User: A metal-binding cysteine marks the active site of bacterial peptide deformylase, the target here. Its sequence is: MPVRKIVTYGQSVLEKMADPVREIDGEIIELARDMVLTMHAAPGIGLAAPQVNVSKRVITVDLSVGENPDDLIILVNPELLETDGEEVSEEGCLSVPGIHENVKRPARVRIKGLDLKGKEKVIDATGQLARVFCHEVDHINGRLFIEKLSPLKKALVKKKLKKERPTGGRE

The starting minibinder is: PLSPRQKYFLKRAYRNFIRKRERIIRKFEEGKLTLKEFKERLRKLEEQYRKKVEYFRNGKQYF

Modelled complex:
């Protein structure tokens, strides 16, 4: 099964604005499928294409982690249209292993994007779903959730992550 | 204590695990898998199930 490698903190692809998808072709469909398999196997409730080393604006979300087919959402070129309210809750990220921290996010979002058939979807989300959408959209904008932490907490987390970074190429 | 949503997904995960396990057993009984393939598929399925149970029970989520 084509589960892809998840890239982690320090990789430059995670720090870039991802490119828009210009055409939903076989390559994009295969990417999205691999992303779903990767997300479910991890396990995780969200994934963005930069996390599998592809700088494209594709996200997947599934609060059931594959246990309920109706919970799977795939968005191409997602855009947050509206946000409202605030909630503070814990987040973790497959690309920042071992770190869970409280993050302030909108309580409600309205998001649009294309499904894999090229049809526009507009979703109103609250709670955990809203949070995941914000988290994944940050990924395609080159932002990790740790950038939302206080300066002190962010410094401590980055220090911890540098100790755990693999040796090898520069990112 | 587990929330109703956690209980729901734990029950679904168990049913899905049992269904997948029965499919693997059936393939082996039909001669479609070697003993090695059968054991490896069961091991992998059990590992995936354990990870999902921990995920739903733990409450810590990866976004």
């Amino acid at each position: 099964m084509p589960v892809r490698k998840i890239v982690t903190y320090g990789q430059s692809v995670l720090e870039k604005m991802a490119d828009p998808v210009r055409e939903i072709d076989g390559e994009i469909i295969e990417l999205a499928r691999d992303m779903v398999l990767t997300m479910h196997a991890a396990p995780g409730i969200g994934l963005a294409a930069p996390q599998v080393n592809v700088s494209k604006r594709v996200i997947t979300v599934d609060l059931s982690v594959g246990e309920n087919p109706d919970d799977l959402i795939i968005l191409v070129n997602p855009e947050l249209l509206e946000t409202d309210g605030e909630e503070v809750s814990e987040e973790g990220c497959l690309s920042v292993p071992g770190i869970h921290e409280n993050v302030k996010r909108p309580a409600r979002v309205r998001i649009k994007g294309l499904d894999l058939k090229g049809k526009e979807k507009v979703i109103d989300a609250t709670g955990q779903l809203a949070r995941v959408f914000c988290h994944e959209v940050d990924h395609i904008n080159g932002r990790l959730f740790i950038e939302k932490l206080s300066p002190l907490k962010k410094a401590l987390v980055k220090k911890k992550l540098k100790k755990e970074r693999p040796t090898g190429g520069r990112e | 204590p587990l929330s109703p949503r956690q209980k729901y997904f734990l029950k679904r995960a168990y049913r899905n695990f049992i269904r997948k396990r029965e499919r693997i057993i059936r393939k082996f009984e039909e001669g479609k898998l070697t003993l090695k393939e059968f054991k490896e598929r069961l091991r992998k399925l059990e590992e995936q199930y354990r990870k999902k149970v921990e995920y739903f029970r733990n409450g810590k989520q990866y976004f």

Could F63M boost binding?

Advisor: No, predicted binding stays level. All structures and outcomes here are computed, not measured. The binder's last residue, Phe63, sits among target Ile45, Glu91, Gln128, Arg131, Val132 and His135. Methionine, also hydrophobic, keeps all but Gln128, along with the backbone hydrogen bonds. The starting design remains the parent, the best design so far.

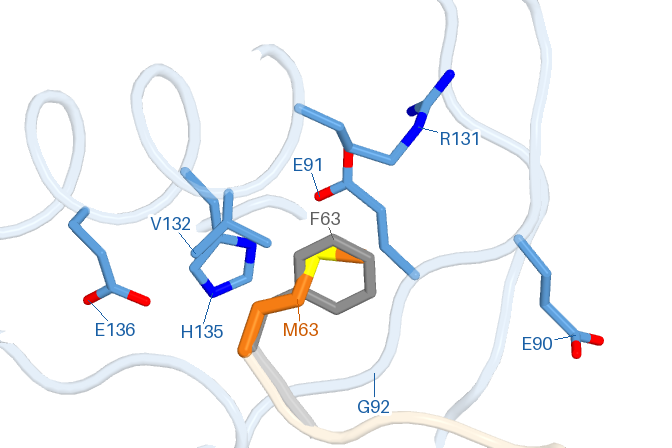
F63M is shown near target Glu91, Val132 and His135, with the old side chain gray, the new orange and the target blue. In every panel, a dashed line is a polar contact in that particular model; the text counts only contacts that most of the models share.

User: Does Y55M/F63M make the binder less sticky?

Advisor: No, it is predicted to be stickier, and this mutant becomes the parent. On the binder's second helix, Met55 keeps tyrosine's contacts with target Pro43 and Val65 but gives up Ile45. Since F63M alone is neutral, Y55M probably drives the gain, perhaps because a flexible chain fits this nonpolar patch better.

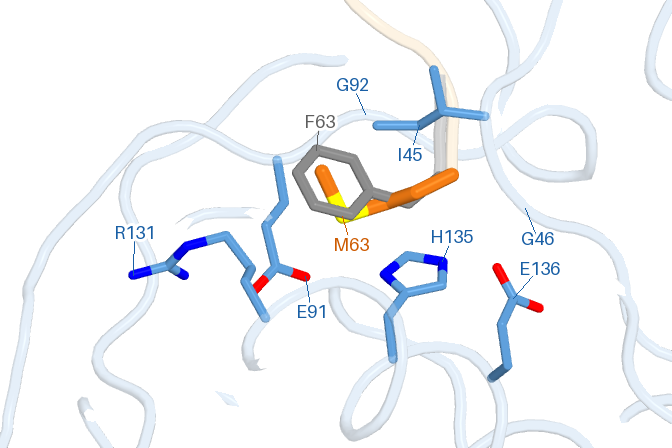
F63M is shown among target Ile45, Gly92 and His135.

User: Is binding gained or reduced with R5E/F9V?

Advisor: Neither; predicted binding is about unchanged. On the binder's first helix, Glu5 loses arginine's faint contact with target Leu63 and Asp71, while Val9 keeps target Ser64 and trades Leu63 for Glu67. This edge appears tolerant.

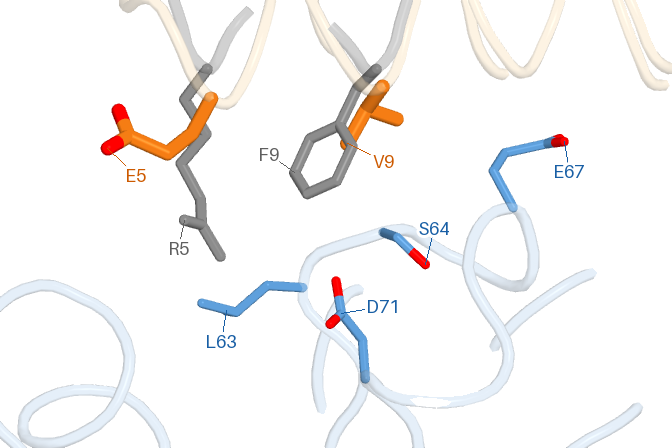
R5E/F9V is shown beside target Leu63, Ser64 and Asp71.

User: Does R5K/F56A outperform the parent?

Advisor: No, it is predicted to underperform. Binder Phe56 rests against target Ser64, Val65 and Glu67, whereas neither Ala56 nor Lys5 holds a steady contact. Position 5 tolerates glutamate, so the missing ring is the likelier cause.

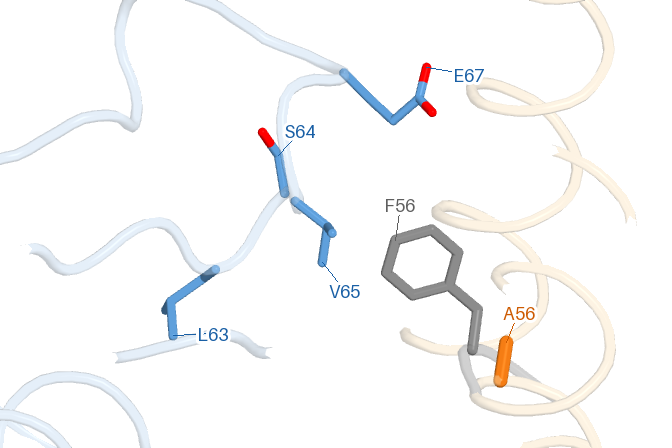
F56A is shown opposite target Ser64, Val65 and Glu67.

User: What is the impact of A13K on binding strength?

Advisor: Predicted strength falls sharply. Binder Ala13 lies against target Glu67. Lysine might seem a natural partner for that acid, yet the mutant has no reliable pose, suggesting too little room for a long side chain.

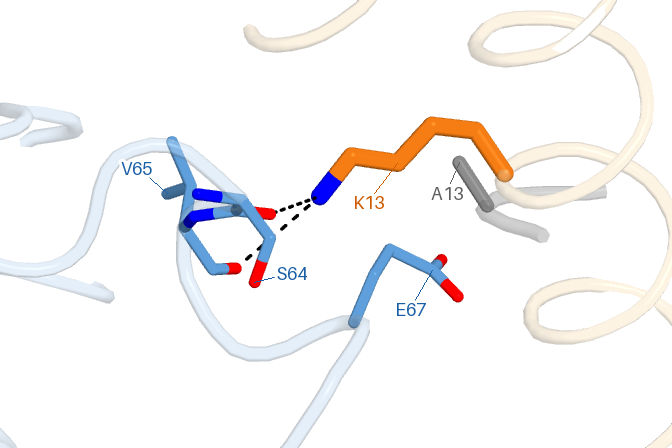
A13K is shown near target Ser64 and Glu67.

User: Would R12M/M63G make a stronger or weaker binder?

Advisor: Much weaker, by prediction, with no dependable placement. In the parent, Arg12 hydrogen-bonds to the backbone of target Glu67, and Met63 fills the pocket by target His135. Methionine cannot replace that bond and glycine has no side chain to bury, so either change could be responsible.

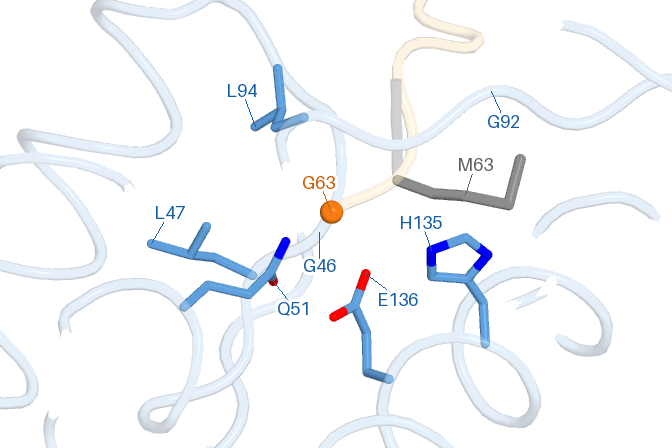
M63G is shown near target Gly92, Leu94 and His135.

User: Could F9A/M63R boost binding?

Advisor: No, predicted binding falls greatly, and the pose becomes uncertain. Ala9 removes the binder's ring from beside target Leu63 and Ser64, while Arg63 brings positive charge toward target Arg131 in a partly nonpolar pocket. That mismatch is a plausible cause, but is not isolated.

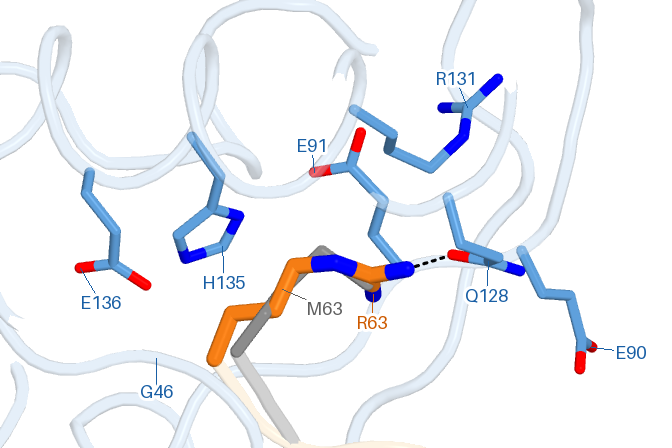
M63R is shown among target Glu91, Arg131 and His135.

User: With R12K/N16D, does the binder become less sticky?

Advisor: Yes, far less in the prediction, which finds no convincing complex. Binder Arg12 and Asn16 both hydrogen-bond to target Glu67. Lysine may not reproduce arginine's geometry, and aspartate would set one negative charge against another.

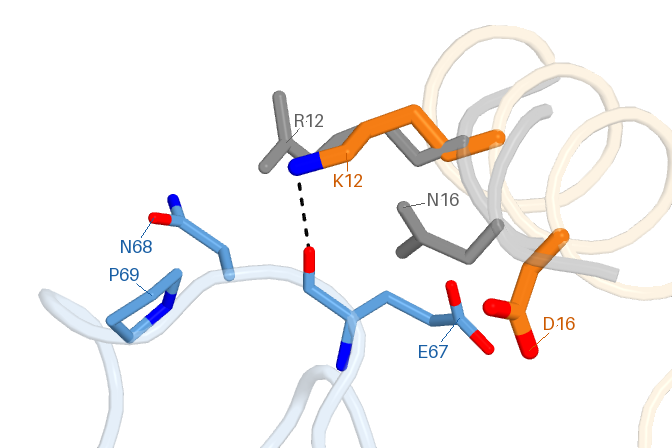
R12K/N16D is shown beside target Glu67, Asn68 and Pro69.

User: Is binding gained or reduced with K52V/F56N?

Advisor: Greatly reduced, as modelled, with the pose unresolved. Binder Lys52 forms a salt bridge with target Glu67 and a hydrogen bond to the backbone of Val65. Valine's side chain can do neither, and polar Asn56 is probably a poor substitute for the binder's phenyl ring.

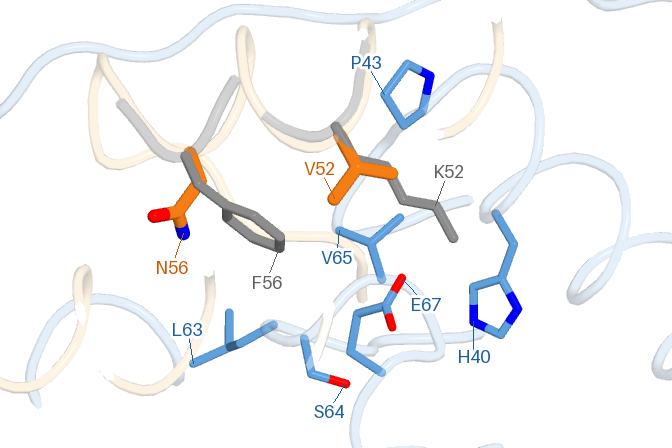
K52V/F56N is laid onto the parent's pose near target Pro43, Val65 and Glu67.

User: Is it correct that F9Y/Y62V outperforms the parent?

Advisor: No, predicted performance is on par. Binder Tyr9 adds a hydrogen bond to target Asp71. In the binder's tail, Val62 keeps the backbone bond to target Ile45 and contact with Cys93 and Leu94, but loses Gly92, Gly98 and His100. Gains and losses may cancel.

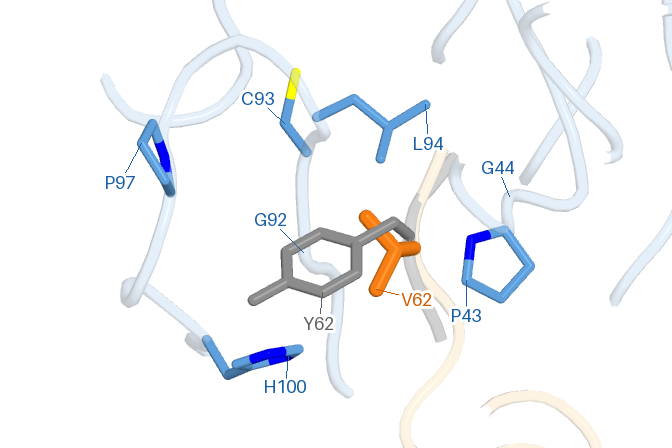
Y62V is shown beside target Cys93, Leu94 and His100.

User: How does A13D/K52V affect binding strength?

Advisor: Computed strength drops steeply, and no trustworthy pose emerges. The mutant puts an acid where alanine touches target Glu67 and removes the lysine that pairs with that glutamate. Both changes plausibly hurt.

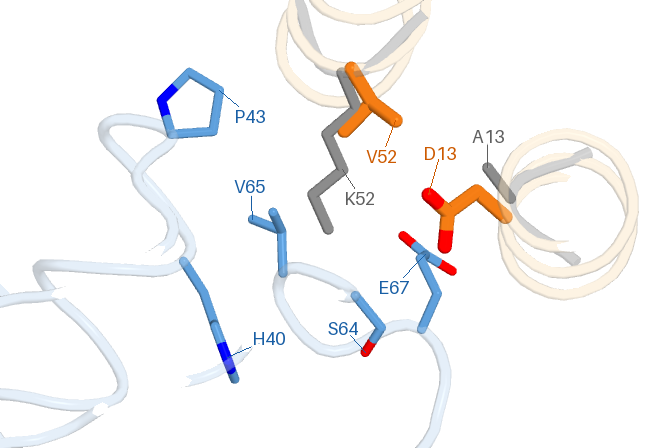
A13D/K52V is laid onto the parent's pose beside target Val65 and Glu67.

User: Would you call K60R stronger or weaker?

Advisor: Neither; expected binding is comparable. In the binder's tail, arginine preserves lysine's positive charge, its salt bridge with target Glu90 and its contact with His100. The parent keeps lysine.

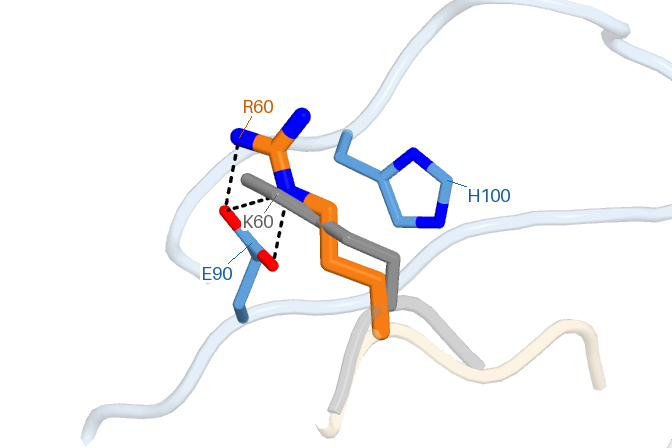
K60R is shown with target Glu90 and His100.

User: Could K51I/M55L boost binding?

Advisor: No, it is expected to weaken binding severely. Binder Lys51 and Met55 both lean on target Pro43. Branched replacements might fit less readily, but without a credible pose, the contacts do not explain so large a loss.

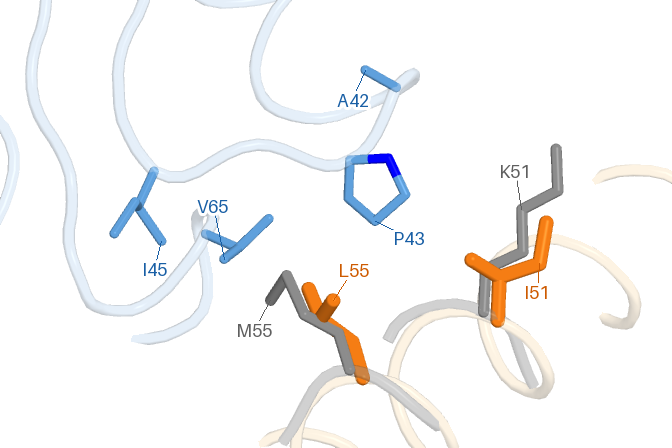
K51I/M55L is shown near target Pro43, Ile45 and Val65.

User: Does F9L leave the binder less sticky?

Advisor: No, it is modelled as stickier, and F9L joins Y55M/F63M in the parent. Binder Leu9 keeps target Ser64 but loses Leu63, while binder Lys52 gains packing against target Val65. A smaller hydrophobic group may let the helices settle better, though the contacts hardly establish that.

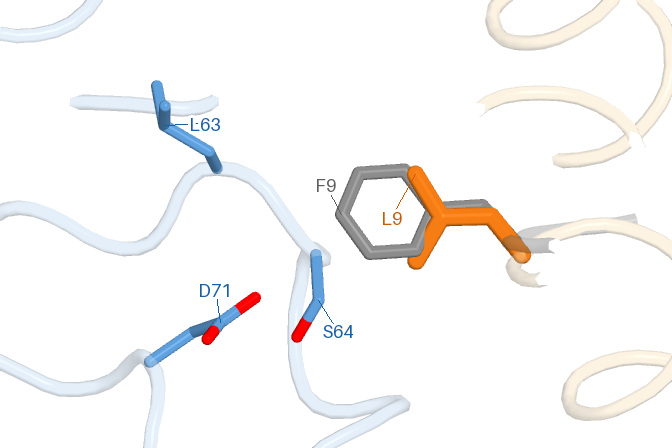
F9L is shown beside target Leu63, Ser64 and Asp71.

User: Is binding gained or reduced with K60Q?

Advisor: Neither, according to the prediction. Neutral Gln60 in the binder loses the salt bridge to target Glu90 but still touches His100, suggesting that this charge pair contributes little.

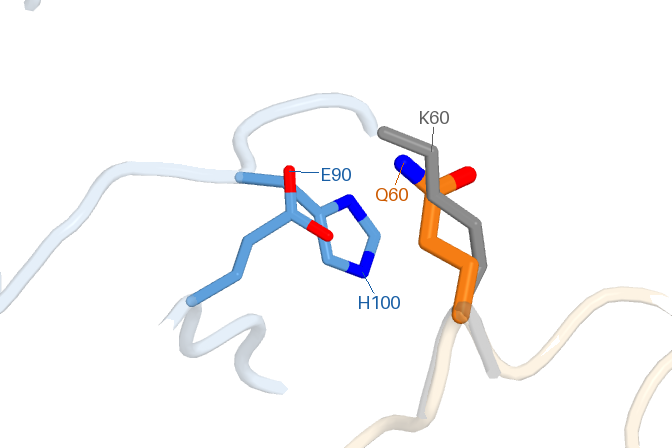
K60Q is shown with target Glu90 and His100.

User: Does R12A/M63V outperform the parent?

Advisor: No, it is expected to underperform. Binder Ala12 only grazes target Glu67, losing arginine's hydrogen bond. The shorter Val63 still touches target Ile45, Val132 and His135 but no longer reaches Glu91 or Arg131. Either loss could matter.

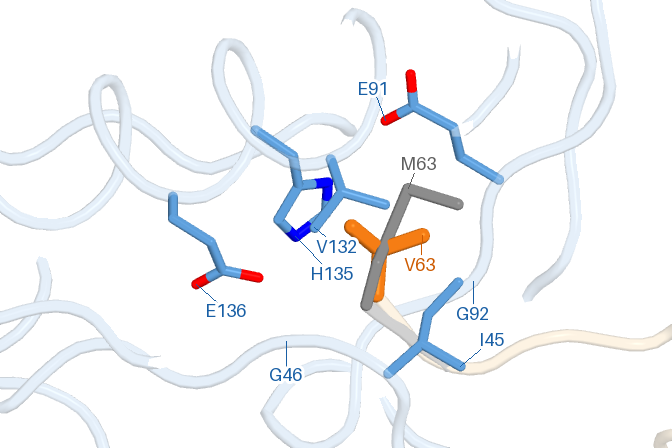
M63V is shown among target Ile45, Val132 and His135.

User: What does A13Y do to binding strength?

Advisor: Predicted strength decreases greatly, and the binder cannot be placed with confidence. Tyrosine, like lysine, is much larger than alanine, supporting the inference that space against target Glu67 is tight.

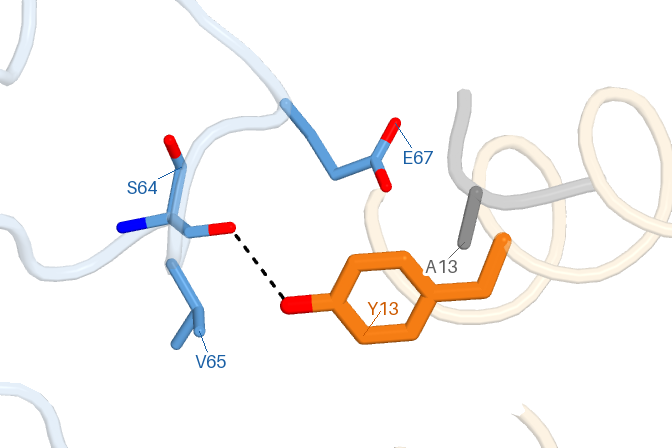
A13Y is shown near target Ser64, Val65 and Glu67.

User: Would K60R/Q61Y give a stronger or weaker binder?

Advisor: Stronger, as computed, and both changes enter the parent. Binder Arg60 keeps the salt bridge to target Glu90. Binder Tyr61 still touches target Ile45, replaces a hydrogen bond to Gln128 with packing, and gains a backbone bond to Gly92. K60R alone is neutral on an earlier parent, so the broad ring probably helps, perhaps by seating the tail.

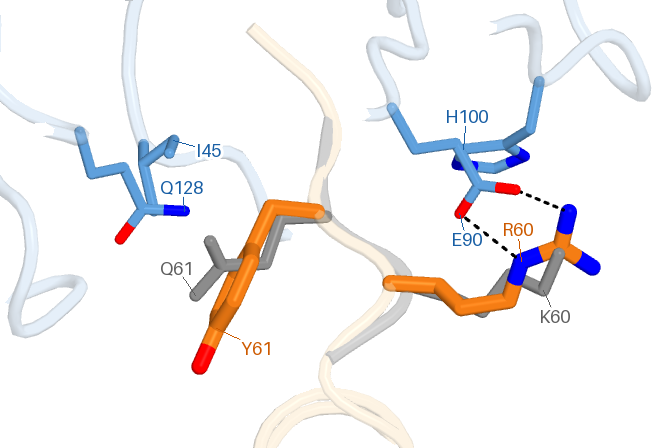
K60R/Q61Y is shown with target Ile45, Glu90, His100 and Gln128.

User: Could E29R/Q48I boost binding?

Advisor: No, modelled binding stays level, so the parent stands. Binder position 29 has no lasting target contact either way. Ile48 packs against target Ala41, which glutamine only brushes, but the first helix loses contacts with target Glu67 and Asn68, possibly offsetting that.

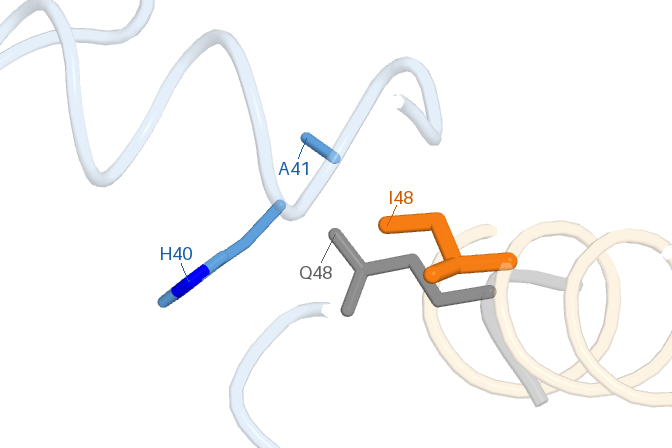
Q48I is shown beside target His40 and Ala41.

User: Which design is best overall?

Advisor: The F9L/Y55M/K60R/Q61Y/F63M mutant, which has a confidently modelled interface and is predicted to bind far better than the start: PLSPRQKYLLKRAYRNFIRKRERIIRKFEEGKLTLKEFKERLRKLEEQYRKKVEMFRNGRYYM

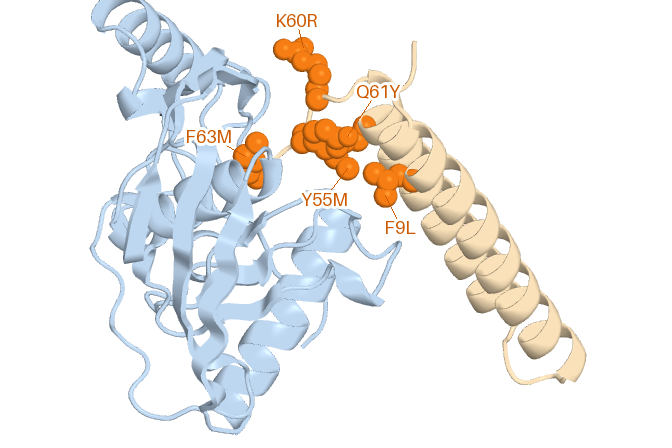
The final complex is shown with the target pale blue, the binder pale orange and the changed side chains as orange spheres.

User: What does this target want from a binder?

Advisor: The predictions favor a tail whose backbone hydrogen-bonds to target Ile45 and Gly92, with tyrosine at binder position 61 and a sizeable hydrophobic residue, methionine or phenylalanine, at 63. Position 60 does not appear to need a charge.

They also favor surrounding target Glu67 with the binder's hydrogen-bond donors Arg12 and Asn16, positive Lys52, small Ala13 and aromatic Phe56, although only Ala13 is varied alone. Binder Met55 suits the patch at target Pro43 and Val65, and leucine is preferred at binder position 9.

They argue against bulk at binder position 13, acids facing target Glu67, and stripping the ring from binder position 56. Paired changes also caution against branched residues at 51 and 55 together, and against a short or charged residue at 63.